# Single swaps in a minibinder against a DUF2281 domain-containing protein

A helix-borne tryptophan was the most distinctive residue of the site on the target, a DUF2281 domain-containing protein. A 90-residue minibinder met this site with its third and fourth helices and the loop between them.

Target sequence: MNKENASKLWKMIQEAGLYLLGQLPSHPNHPKGRNPYAHVALCVKEKFGNSYKDIPDEKFQEVVDYINFLKENPS

Starting binder: MSEKARELRRYLRQQAPIMMRGIPEAARKILNIIDRAVAELLRSGKPFSEDDIVSKTIDLLIEDLEYFNGPVGAGYDLFISFLHEVRDQQ

Computed backbone of the complex, before any changes:
Amino acid sequence: MNKENASKLWKMIQEAGLYLLGQLPSHPNHPKGRNPYAHVALCVKEKFGNSYKDIPDEKFQEVVDYINFLKENPS
Amino acid sequence: MSEKARELRRYLRQQAPIMMRGIPEAARKILNIIDRAVAELLRSGKPFSEDDIVSKTIDLLIEDLEYFNGPVGAGYDLFISFLHEVRDQQ
Repeated sequence: MNKENASKLWKMIQEAGLYLLGQLPSHPNHPKGRNPYAHVALCVKEKFGNSYKDIPDEKFQEVVDYINFLKENPS
Repeated sequence: MSEKARELRRYLRQQAPIMMRGIPEAARKILNIIDRAVAELLRSGKPFSEDDIVSKTIDLLIEDLEYFNGPVGAGYDLFISFLHEVRDQQ
């Protein structure tokens, strides 16, 4: 991603994390609770094979769509 | 590493305790992560820029953020936003 798109994606990840705050189920790997901002960012990394800021710009909309999917499907 | 990269590392290490005033655990963790980012880049043996330091620091903060809620996690979130601002000004 160019710097502008990377910053936009971070803001969208923060918004999605705020939306998910308190909605993520508990997990054995996270006994103190889960961080929703990290959750969203790491899900994007797992889905696309790269950190959000390193995904090609032509996939920007696909990343946006996936962040919105995560907001609606807390796992 | 370049003089500009040394200056950036120094700047980030100066800003972390200022921004994390009141959350000394977050300040300490962020300082360690900045140093770890530079150490990993140096260990790679490849030349790296100021942007590589910022980018690597963001990656390490997000990986560590997974395990924190509360003030430390809020501190990490704030510092990641600051790092994006630093990138945007380059």

All structures and binding effects described here, however reasonable they look, were computed and not measured. Each mutant was compared with the baseline, the best design up to that point.

## F68H

Binder Phe68, in the connecting loop, made a backbone hydrogen bond to target Asn35. With histidine in its place, the mutant scored far below the starting design and was dropped. The complex could not be modelled with confidence. Histidine has the same backbone, so that bond does not explain the loss; the phenyl ring may have helped shape the loop.

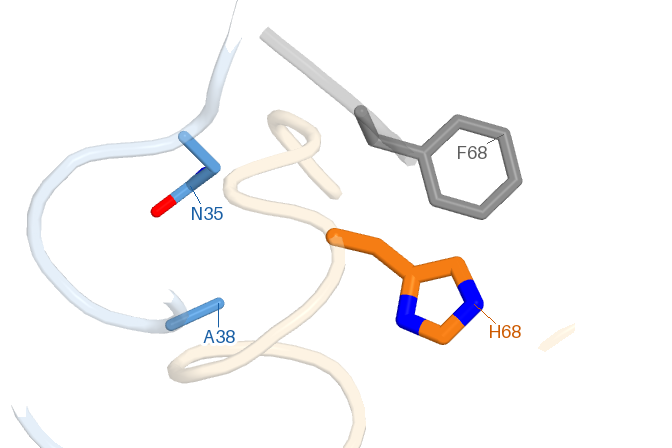
F68H laid onto the earlier design's pose, with the old side chain gray, the new one orange, and target Asn35 and Ala38 blue. Only one of the repeated predictions is pictured each time, with dashes for its possible hydrogen bonds; the text follows the consensus of the predictions, so the two can differ.

## S81T

On helix 4, binder Ser81 hydrogen-bonded to target Trp10 and Gln14. The swap to threonine left predicted affinity about the same, and serine stayed. Thr81 made both bonds, suggesting that the shared hydroxyl did the work and the extra methyl added little.

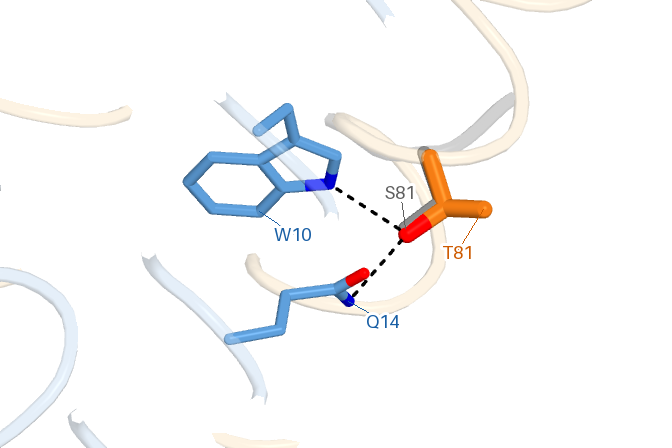
S81T with target Trp10 and Gln14.

## I80Y

The neighbouring binder residue, Ile80, rested against target Trp10. Predicted affinity fell sharply when it became tyrosine, and the swap was rejected. No reliable binding mode emerged, possibly because a long, hydroxyl-tipped ring did not suit the space beside the tryptophan.

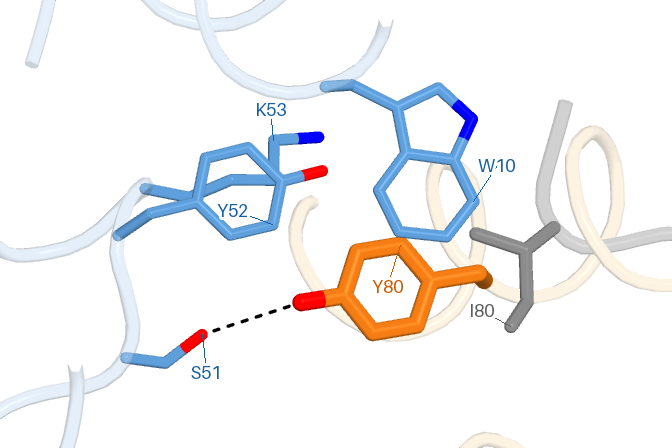
I80Y with target Trp10, Ser51, Tyr52 and Lys53.

## D88E

Near the end of helix 4, binder Asp88 hydrogen-bonded to target Ser7. The glutamate mutant scored above the starting design and became the baseline. Glu88 kept the bond and also lay against target Lys3, as binder Arg87 now did. The extra methylene probably gave the acid more reach toward this lysine.

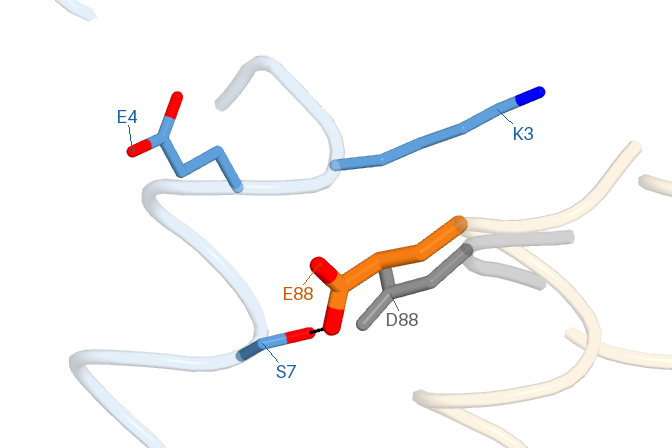
D88E with target Lys3, Glu4 and Ser7.

## H84E

Binder His84, on helix 4, nestled among target Ala6, Ser7, Trp10 and Tyr52 and hydrogen-bonded to the tyrosine. Replacing it with glutamate was expected to hurt binding, so histidine remained. Glu84 retained the Trp10 and Tyr52 interactions but lost Ala6 and Ser7. Elsewhere, binder Arg87 and Glu88 stopped packing against target Lys3, while binder Ile58 and Glu88 gained packing with target Tyr52 and Ser7, respectively. The imidazole ring apparently filled this spot better than a flexible acid.

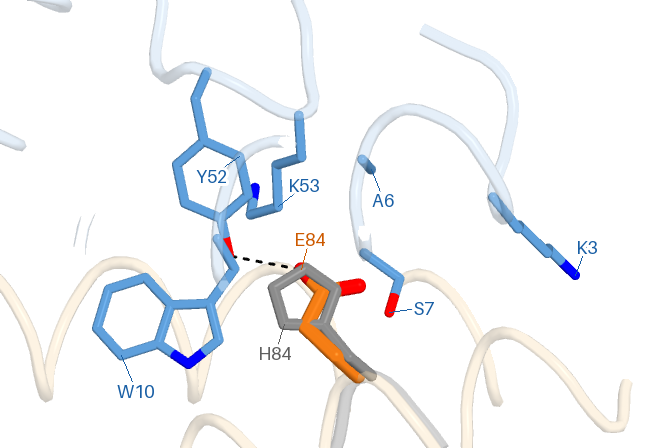
H84E with target Lys3, Ala6, Ser7, Trp10 and Tyr52.

## E66A

On helix 3, binder Glu66 hydrogen-bonded to target His30 and touched both it and Leu42. Predicted affinity rose with alanine here, and the swap joined D88E in the baseline. Ala66 gave up the side-chain contacts and bonded to His30 through its backbone. The glutamate's contacts may not have repaid the cost of partly burying a charge beside a leucine.

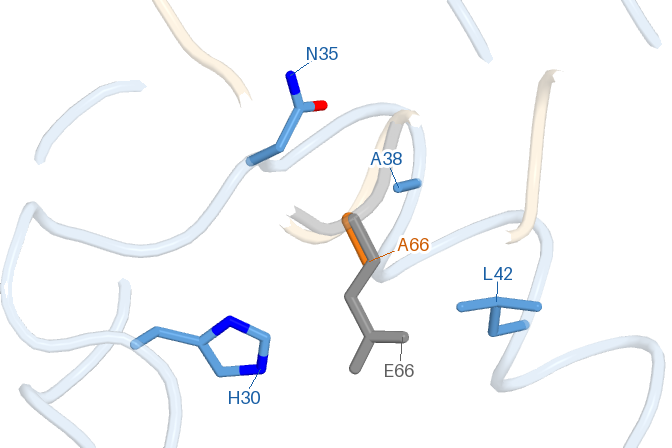
E66A with target His30, Asn35, Ala38 and Leu42.

## I80H

Binder Ile80, the helix 4 partner of target Trp10, was next changed to histidine. This mutant scored far below the baseline and was set aside. His80 still contacted Trp10 and even added a hydrogen bond to target Tyr52. Together with I80Y, this suggested that the position preferred an aliphatic side chain to a ring bearing polar atoms.

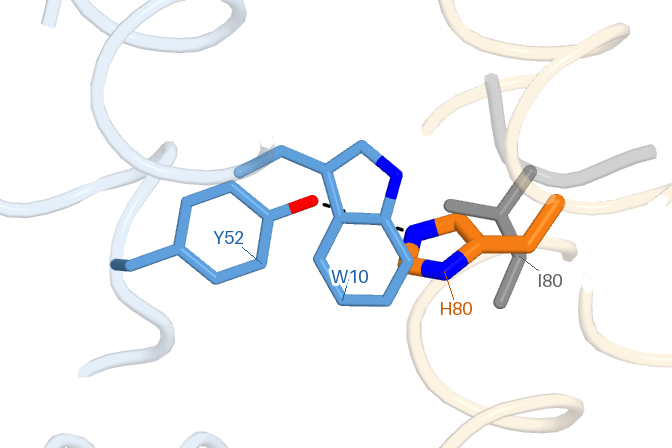
I80H with target Trp10 and Tyr52.

## I62F

Binder Ile62, on helix 3, sat in a hydrophobic patch formed by target Ala41, Leu42 and Tyr52. Phenylalanine brought a large fall in predicted affinity and was not kept. The binder's placement became uncertain. Since both residues are nonpolar, the ring's size or shape was the likely problem.

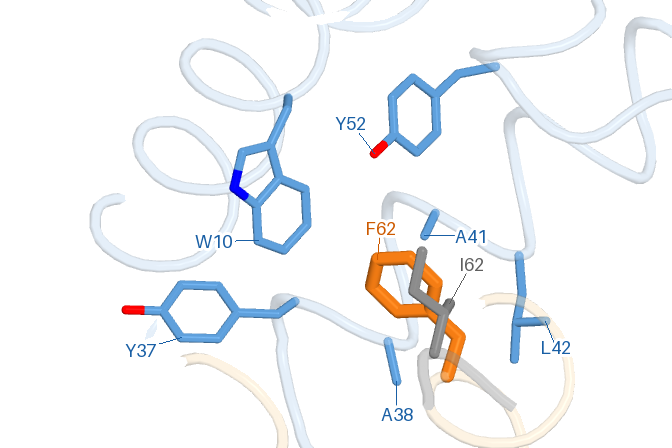
I62F with target Trp10, Tyr37, Ala38, Ala41, Leu42 and Tyr52.

## I62T

Threonine then replaced the same isoleucine, facing target Ala41, Leu42 and Tyr52. The swap was expected to hurt binding greatly, and Ile62 stayed. Thr62 only grazed Ala41. Although branched like isoleucine, it was presumably too short and polar to cover the patch.

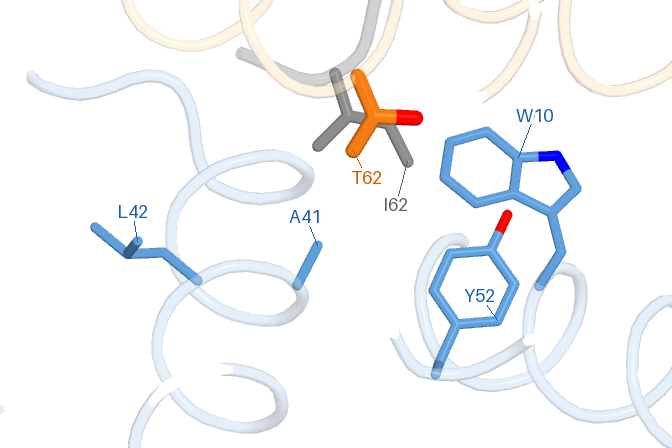
I62T with target Trp10, Ala41, Leu42 and Tyr52.

## A66K

Binder Ala66 held target His30 through a backbone hydrogen bond. The lysine mutant scored far below the baseline and was discarded. It yielded no trustworthy model of the complex, so contacts offered no explanation. As glutamate had also ranked below alanine, charge of either sign may have been unwelcome here.

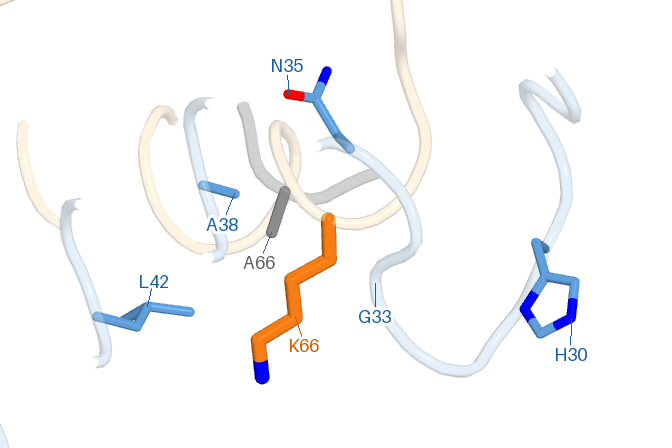
A66K with target His30, Gly33, Asn35, Ala38 and Leu42.

## A66Y

Tyrosine was also tried in place of binder Ala66, the backbone partner of target His30. Predicted affinity was essentially unchanged, and alanine was retained. Tyr66 spread across target His30, Ala38, His39 and Leu42 without net benefit. There was evidently room for a large neutral residue, which pointed to charge more than bulk as the drawback of lysine and glutamate.

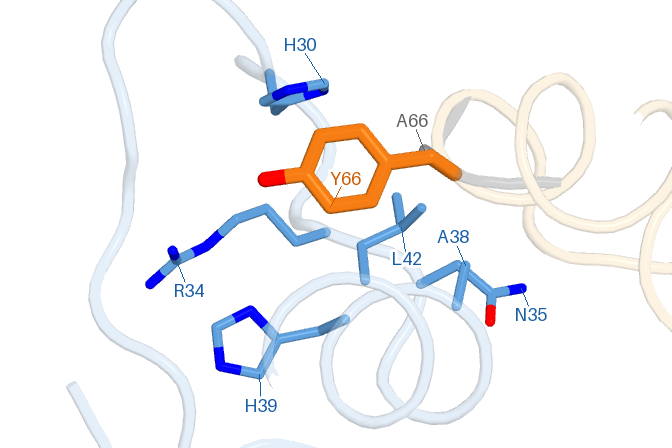
A66Y with target His30, Ala38, His39 and Leu42.

## N69H

In the binder's loop, Asn69 lightly brushed the target stretch from Lys32 to Pro36. The histidine mutant scored level with the baseline and was not adopted. His69 hydrogen-bonded to the backbone of target Gly33 and lay along Gly33, Arg34 and Asn35. These closer contacts may merely have replaced interactions with water.

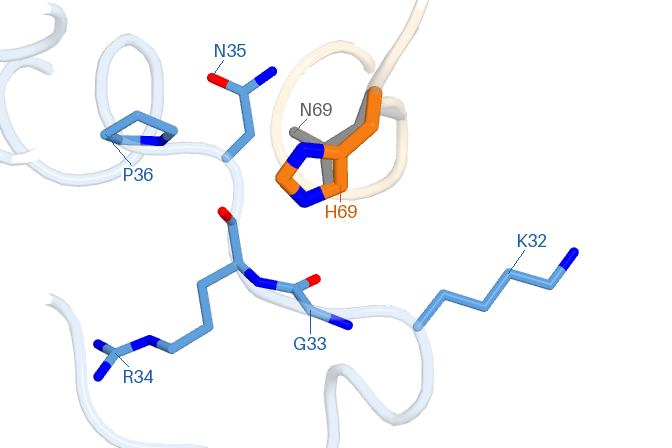
N69H with target Lys32 through Pro36.

## R87F

Binder Arg87, on helix 4, leaned on target Lys3 and made a backbone hydrogen bond to it. Phenylalanine was expected neither to help nor to hurt, so arginine stayed. Phe87 preserved both interactions, implying that neither required arginine's charge.

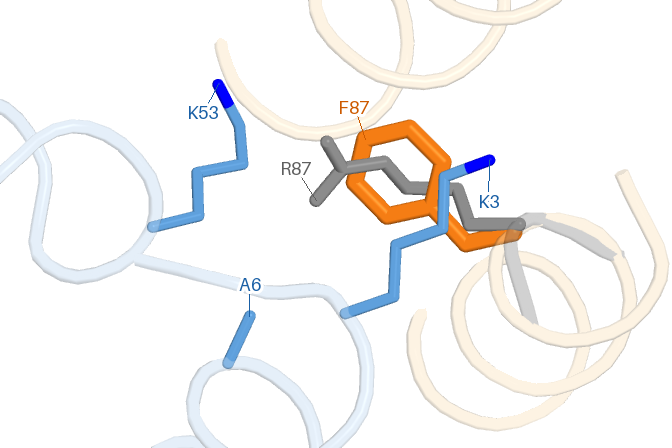
R87F with target Lys3, Ala6 and Lys53.

## D77I

Binder Asp77, on helix 4, had hydrogen-bonded to target Gln14 at the start, but in the current baseline it rested against target Tyr37. With isoleucine, predicted affinity rose, and the swap was carried forward. Ile77 contacted target Trp10, Gln14 and Tyr37, and binder Leu65 also gained contact with Tyr37. A nonpolar side chain probably suited these aromatic neighbours better than a carboxylate.

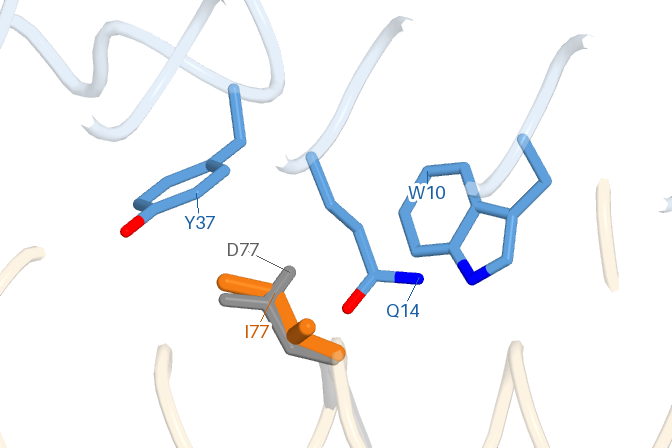
D77I with target Trp10, Gln14 and Tyr37.

## D59N

On helix 3, binder Asp59 hydrogen-bonded to target Ser51 and formed a salt bridge with Lys53, but lay near the like-charged target Asp54. The asparagine mutant scored about the same as the baseline, which was left unchanged. Asn59 hydrogen-bonded to Ser51 and Lys53. Relief from repulsion may have offset the lost salt bridge.

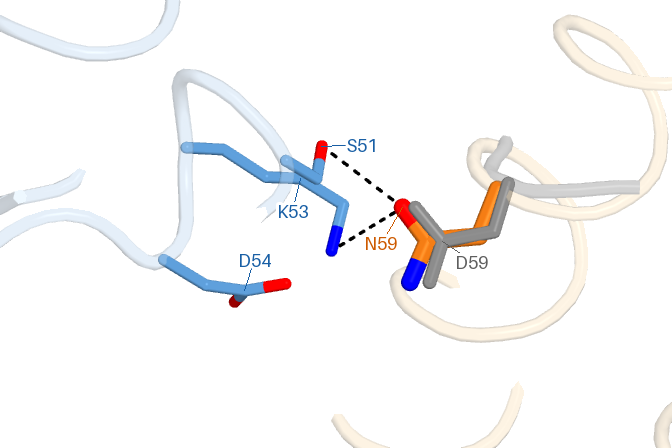
D59N with target Ser51, Lys53 and Asp54.

## E88D

Binder Glu88, which touched target Lys3 and hydrogen-bonded to Ser7, was returned to aspartate. Predicted affinity hardly moved, and glutamate was kept. Asp88 held the Ser7 bond but lost the Lys3 contact. The contacts did not explain why glutamate had helped earlier; its advantage may have been marginal or dependent on the other swaps.

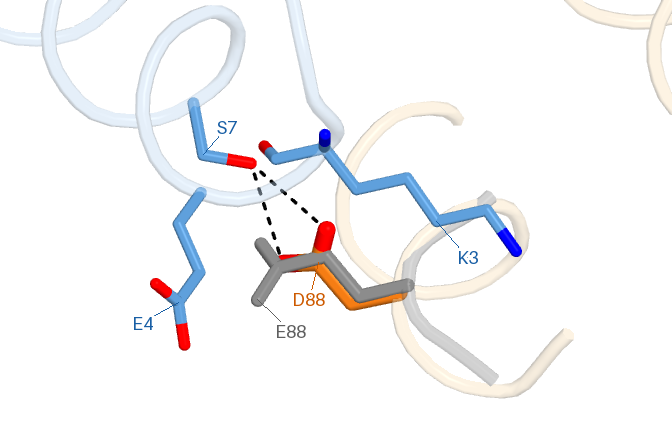
E88D with target Lys3, Glu4 and Ser7.

## E66A, D77I and D88E together

The best design carried these three swaps, scored far above the start and had a confidently predicted interface.

Final binder: MSEKARELRRYLRQQAPIMMRGIPEAARKILNIIDRAVAELLRSGKPFSEDDIVSKTIDLLIEDLAYFNGPVGAGYILFISFLHEVREQQ

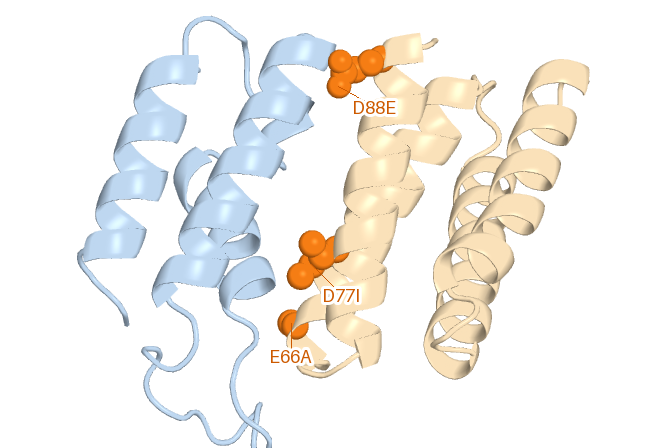
The final complex, with the target pale blue, the binder pale orange, and the E66A, D77I and D88E side chains as orange spheres.

The predictions favored a binder built around target Trp10 and Tyr52. On helix 4, this meant aliphatic side chains at 77 and 80, a small hydroxyl-bearing residue at 81, and histidine over glutamate at 84. On helix 3, it meant isoleucine at 62 and an uncharged residue, small or large, at 66. In the loop, phenylalanine was strongly preferred to histidine at 68.

Binder positions 59, 69 and 87 tolerated the alternatives tried, and either acid at 88 reached target Ser7, with an uncertain edge for glutamate. Binder Ser55, Ile58, Glu63, Leu65 and Tyr67 also contacted the target but were never varied. The predictions argued against charge at 66 and 77, polar rings at 80, and either a bulkier or a smaller, more polar residue at 62.